The surface that the binder covers on this bacterial winged helix-turn-helix transcriptional regulator runs from a pair of helices onto an adjoining hairpin of two strands and a loop. The helices offer a mix of polar and aliphatic side chains, while the hairpin is rich in arginine. Every structure and every effect on binding described here is computed by a predictive model, not measured.

Target sequence: MPDVFQILADPTRRRIVDALRDGERSVSELVQVVDIGQPGVSRQLQILEDADFVVVRPEGRRRMYALRPDRFRELSEWVTGYRAIWESRLDRLAAELDRREKKRTRSKERRP

Starting nanobody: QLQLQESGPGLVKPSETLSLTCTVSGGSINDRPYDWGWIRQPPGKGLEWIGDIFLSGITSYNPSLENRVTISVDTSKNQFSLKLSSVTAADTAVYYCARSDPASEDELDFDVRGQGTLVTVSS

Folding the sequences together gives this model.
Amino acid sequence: MPDVFQILADPTRRRIVDALRDGERSVSELVQVVDIGQPGVSRQLQILEDADFVVVRPEGRRRMYALRPDRFRELSEWVTGYRAIWESRLDRLAAELDRREKKRTRSKERRP
Amino acid sequence: QLQLQESGPGLVKPSETLSLTCTVSGGSINDRPYDWGWIRQPPGKGLEWIGDIFLSGITSYNPSLENRVTISVDTSKNQFSLKLSSVTAADTAVYYCARSDPASEDELDFDVRGQGTLVTVSS
Repeated sequence: MPDVFQILADPTRRRIVDALRDGERSVSELVQVVDIGQPGVSRQLQILEDADFVVVRPEGRRRMYALRPDRFRELSEWVTGYRAIWESRLDRLAAELDRREKKRTRSKERRP
Repeated sequence: QLQLQESGPGLVKPSETLSLTCTVSGGSINDRPYDWGWIRQPPGKGLEWIGDIFLSGITSYNPSLENRVTISVDTSKNQFSLKLSSVTAADTAVYYCARSDPASEDELDFDVRGQGTLVTVSS
């Protein structure tokens, strides 16, 4: 199974993935979004399919592509680990700002 | 120049299997991004799409025929084939193999088509 990051390193593949966020798209619809011509789009879709990022459903002569969530769950879990680093810093900042506000309020009340 | 040529028996008995082969020359069946498929034209009628095969092995068939049709590819021989089982007189037609652009939305829009071969279903 190819590494998620290796597959998504290609900007064209990321643009295809982005176009599929809201549902199935045909090859012709994807060609309109990605601006590299039909042969290039089909080549990138094959790479994505082989790596389990997309599934294809035939509809007559059309190929309808949709995202497979499993590989994106892997990416999400990886990102979540790093996101926690800066989220905890924001929480500490918010708590410090709250402490300073309460301290300022108490100081004013006790001044004789 | 890419050329497609149909081959196979011109006469098939009712209830038997129609079997045709398309030989690709002047190019490779492995060329991306194309799909490969079969169409037919019954006497006095318009063209009817039978089905396509992707090089990944995924097929898409006309719903009216899907229970009876099989399309396969042999990349080593630069060929793809059609089998249509349980034939009747209604299956008498000129059969064409074809190459198509997967981005085409017209079922009968093919960029290269074979010469065609008449298959008659008769006792």

Residues are numbered sequentially along each chain, not by an antibody scheme, and all mutations are in the binder. Each candidate is made from, and compared with, the baseline, the best design so far. The first baseline is the starting nanobody, which the model cannot place reliably on the target.

The first candidate, D35Y+S60Y, is less likely to bind, by the model. It puts tyrosines into the binding loops CDR1 and CDR2, but its position on the target remains uncertain, so no contact explains the result.

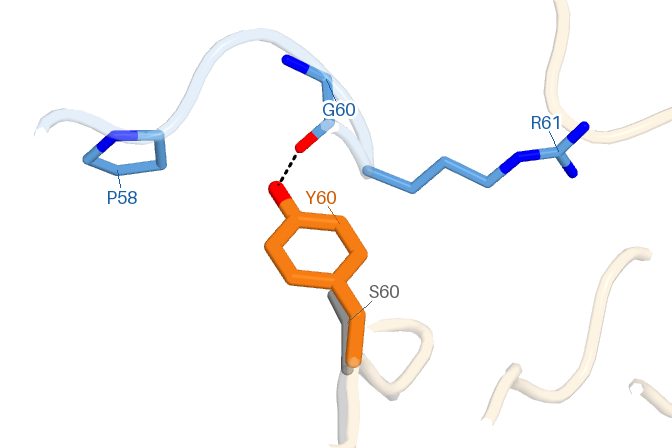
S60Y is shown near target P58, G60 and R61, with the old side chain overlaid in gray, the new one in orange and target residues in blue. Only one of the repeated predictions is pictured each time, with dashes for its possible hydrogen bonds; the text goes by what most predictions agree on, which may be fewer bonds.

S100Q+E105K also lowers the predicted likelihood of binding. These CDR3 mutations lengthen a polar side chain and reverse a charge, again without a dependable pose to interpret.

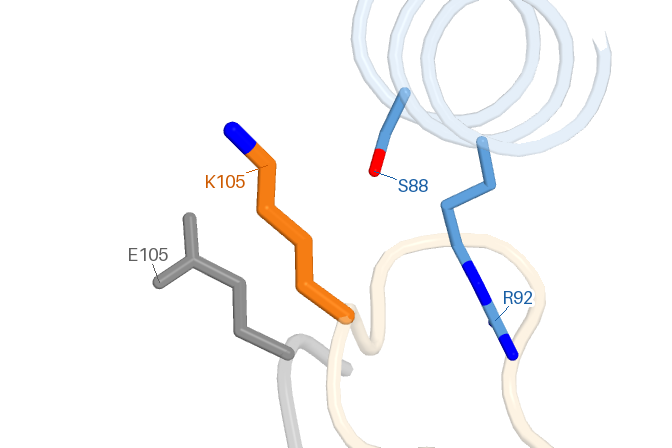
An overlay shows E105K near target S88 and R92.

The model rates D35E+D52E+F54D+F110R less likely to bind. Across the three loops, two acids grow longer and two aromatic rings give way to charged groups, and the placement stays unresolved.

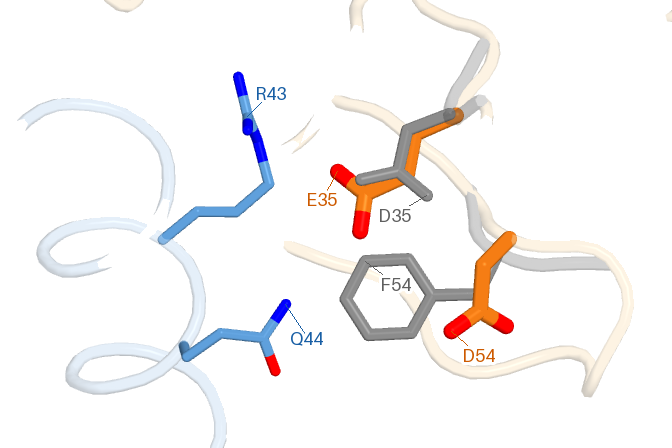
F54D and D35E are shown with target R43 and Q44.

With A103L, binding is predicted to be less likely. Extra hydrophobic bulk at this CDR3 position does not settle the pose, and the starting design remains the baseline.

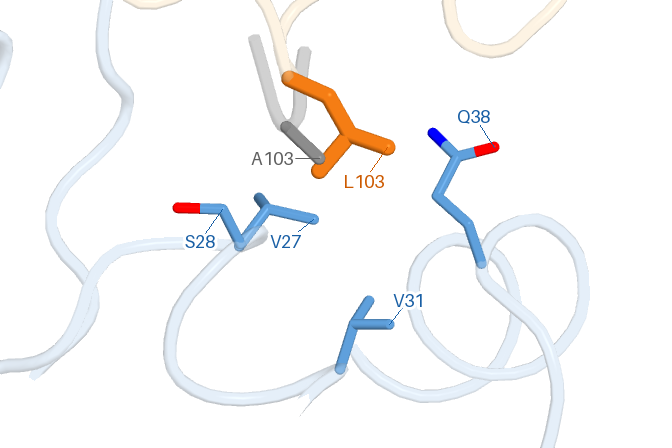
A103L is shown beside target V27, S28, V31 and Q38.

R32Y+L55N is far more likely to bind, by the model, and becomes the baseline. The nanobody now has a defined position. In CDR1, Y32 rests against target P39, S42 and R43 and hydrogen-bonds to S42, whereas N55 in CDR2 only grazes target Q46 and R63. Tyrosine can offer a helix both a flat packing face and a polar group, and removing an arginine may ease repulsion from this basic surface. The contacts point to Y32, although neither mutation is tested alone.

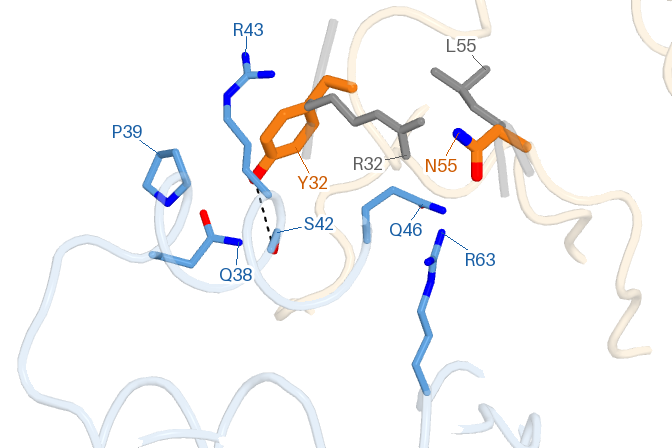
R32Y and L55N are shown with target P39, S42, R43, Q46 and R63.

E107P+D109A comes out less likely to bind in the prediction. In CDR3, P107 preserves the glutamate's packing and backbone hydrogen bond with target R61, and position 109 goes from a glancing contact to a backbone bond with that arginine. Elsewhere the binder gains contacts with target Q38, but its Y32 leaves target P39 and its P33 leaves target Q46 and R63. Losing negative charge near the arginines may contribute to the decline.

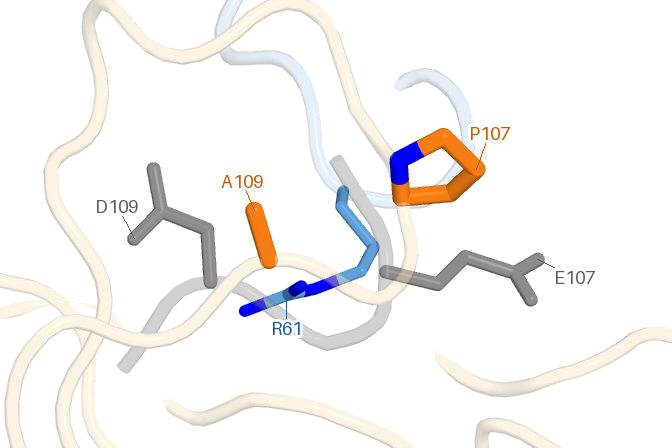
E107P and D109A are shown beside target R61.

D52P+N55S makes binding far less likely, according to the model. In the baseline's CDR2, D52 forms a salt bridge with target R61 and N55 lies at the fringe of the interface; the candidate has no reliable pose. Proline removes the charge and restricts the backbone, which makes D52P the more plausible cause.

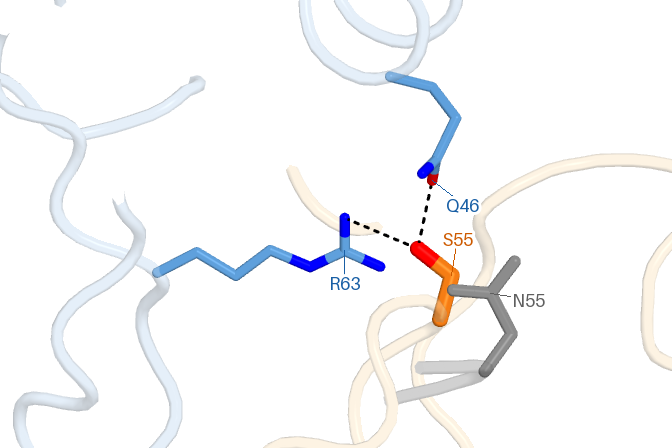
N55S is shown near target Q46 and R63.

The model finds P33A+S100A+D101N+D106E more likely to bind, and all four mutations carry forward. In CDR1, P33 lay against target S42 and Q46, with a backbone bond to R63; A33 instead meets target P39 and makes a backbone bond to Q38. In CDR3, A100 gives up a hydrogen bond to target R61, N101 trades one to target Q38 for packing, and E106 keeps a backbone bond to target R61. Some neighbouring contacts also disappear. The loops may sit more comfortably, but no single mutation can be credited.

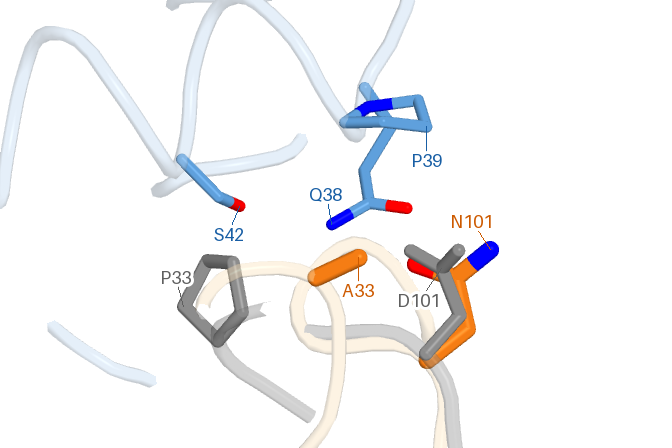
P33A and D101N are shown with target Q38, P39 and S42.

For D52R+N101L+E105M+L108D, predicted binding is much less likely, and the pose becomes uncertain. Binder D52 had paired with target R61, while E105 had a salt bridge to target R62 and a hydrogen bond to S26. Arginine at 52 would face a like charge, and methionine at 105 cannot form a salt bridge. These losses probably matter, though the candidate also replaces N101, which lay against target Q38, and L108, which brushed target R61.

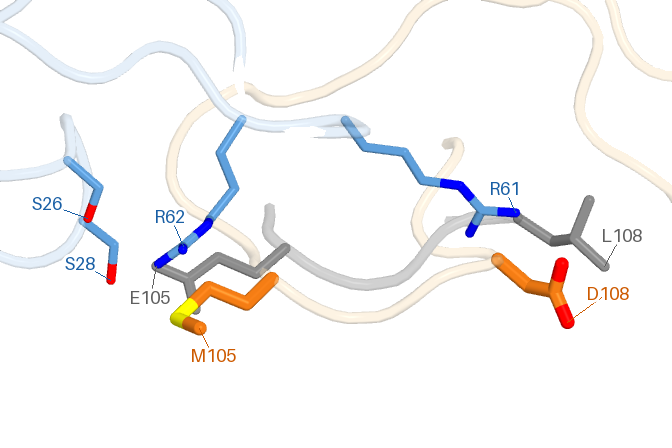
E105M and L108D are shown with target S26, S28, R61 and R62.

Y34F+D35Y+N101S+E107D is far less likely to bind in the model, which can no longer position it with confidence. Three mutations are fairly conservative, at residues that touched target R63, Q38 and R61. D35Y is more drastic, replacing the CDR1 salt bridge partner of target R63 with a bulky neutral ring. It is the leading suspect, though it is not isolated.

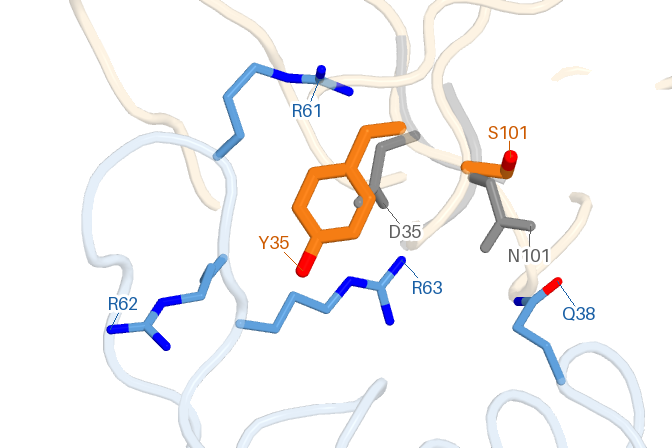
D35Y and N101S are laid onto the baseline pose beside target Q38, R61, R62 and R63.

N101Y alone sharply reduces the computed likelihood of binding. Where asparagine fitted against target Q38, tyrosine finds no consistent partner, and binder D109 loses a backbone bond to target R61. The ring may be too large for this place in CDR3.

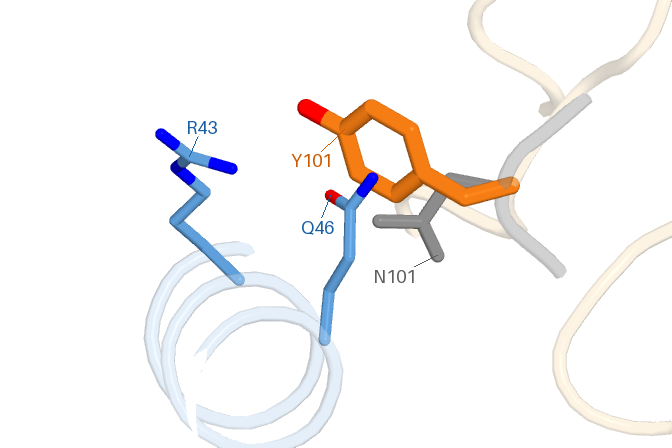
An overlay shows N101Y with target R43 and Q46.

G57E is more likely to bind, by the model, and joins the baseline. Neither glycine nor glutamate at this CDR2 position holds a contact with the target, so the effect appears indirect. Binder Y32 leaves target R43 and gains packing with L45, a hydrogen bond to E49 and a backbone bond to R63, while binder F54 loses contact with target P58. A stiffer loop or more negative charge near a basic surface could help, but the contacts do not establish the cause.

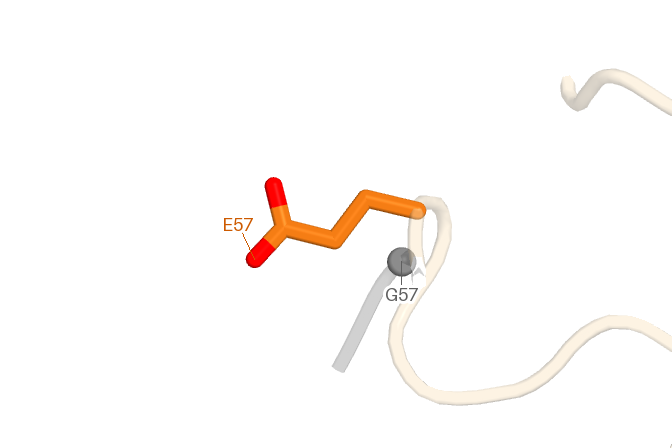
G57E is shown with no target residue near enough to draw.

The prediction for D31R+P102D+S104K+D109Y is that binding is far less likely, and no dependable pose remains. Of the replaced residues, only P102 in CDR3 was closely engaged, nestling among target V27, Q38 and R63. Aspartate may suit that niche poorly, and the new positive charges at binder positions 31 and 104 may be unwelcome on this surface.

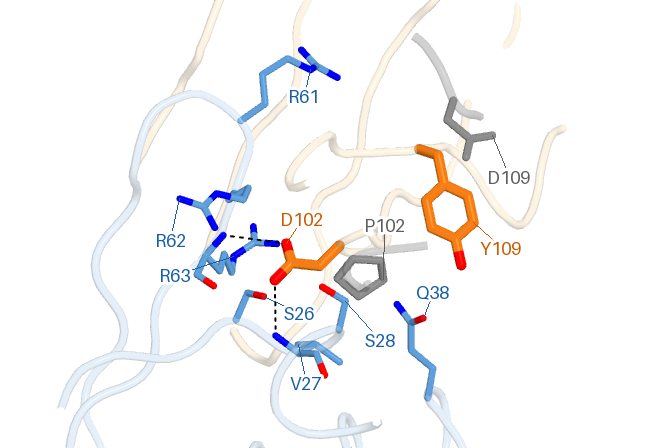
P102D and D109Y are shown with target V27, Q38, R61, R62 and R63.

Y32T+A33N+S60I+P102Y is much less likely to bind, by the model, and its placement is unclear. Threonine probably cannot reach target E49 and Y65, the hydrogen bond partners of binder Y32. Isoleucine lacks the hydroxyl of binder S60, which bonded to the backbone of target G60. The larger side chains at 33 and 102 might also crowd target Q38, so several explanations remain open.

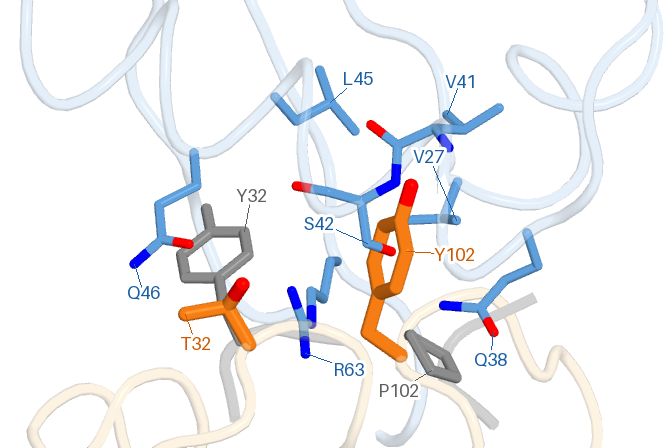
Y32T and P102Y are laid onto the baseline pose near target V27, Q38, S42, L45, Q46 and R63.

With P102E alone, the model judges binding far less likely. Glutamate retains contact with target V27 and R63, loses Q38, and adds hydrogen bonds to target S42 and Y65. Binder D52 even gains a salt bridge to target R63. However, binder Y32 loses its bonds to target E49 and R63, and A33 parts from target P39. The new contacts apparently do not make up for losing the compact, rigid proline and disturbing CDR1.

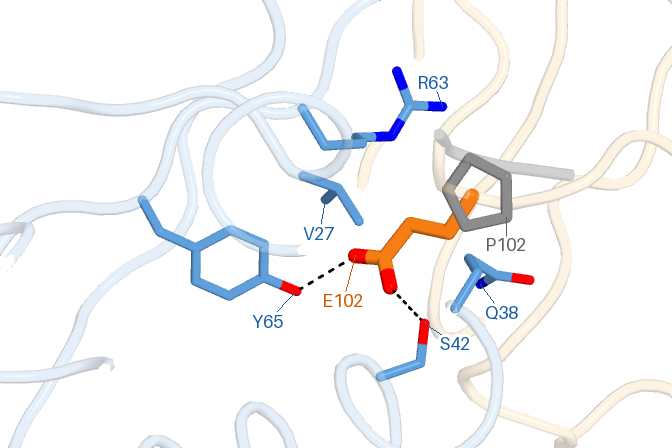
P102E is shown among target V27, Q38, S42, R63 and Y65.

A33N+N101D+E107P+D109A is predicted less likely to bind. Contacts at binder positions 33, 101 and 109 are essentially unchanged, and P107 keeps the backbone bond to target R61 while losing the packing against it. This explains little, although E107P+D109A has now appeared in two unfavorable candidates.

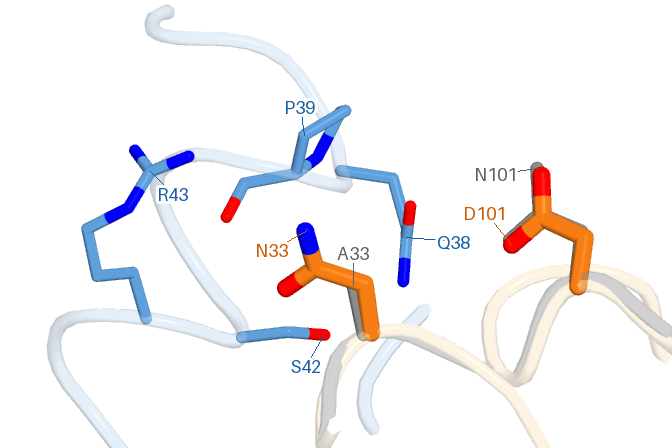
A33N and N101D are shown with target Q38, P39, S42 and R43.

The best design overall is R32Y+P33A+L55N+G57E+S100A+D101N+D106E. By the model, it is far more likely to bind than the starting nanobody, and its interface is predicted with moderate confidence.

Final sequence: QLQLQESGPGLVKPSETLSLTCTVSGGSINDYAYDWGWIRQPPGKGLEWIGDIFNSEITSYNPSLENRVTISVDTSKNQFSLKLSSVTAADTAVYYCARANPASEEELDFDVRGQGTLVTVSS

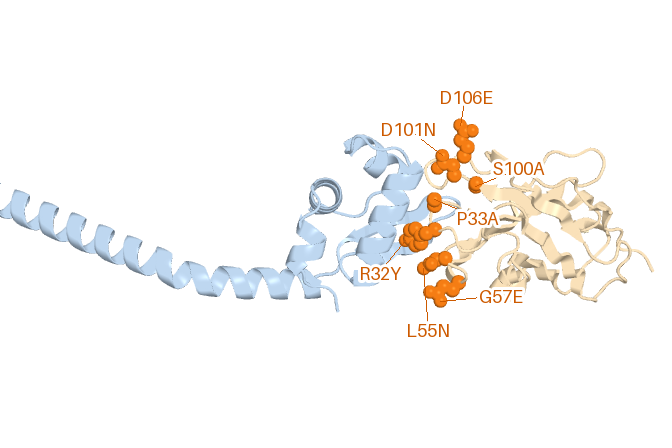
The final complex shows the target in pale blue and the binder in pale orange, with mutated side chains as orange spheres.

The predictions favor a binder that meets the target's arginine-rich hairpin with acids: D35 for target R61 and R63, D52 for R61, and E105 for R62. Around these salt bridges, the binder's aromatic W49, F54 and F110 lie against target arginines, I58 covers target P58, and the small polar S60 bonds to the hairpin's backbone. On the helices, they favor a tyrosine at binder position 32 that packs along target S42, L45 and Q46 and hydrogen-bonds to E49 and Y65, together with the compact binder residues A33, N101, P102 and A103 around target Q38. An acid at 57 is favored even without direct contact. The clearest things to avoid are tyrosine at 101 and glutamate at 102, each tested alone. Evidence from combined mutations also argues against replacing Y32, removing the acids that face the hairpin, or adding positive charge nearby.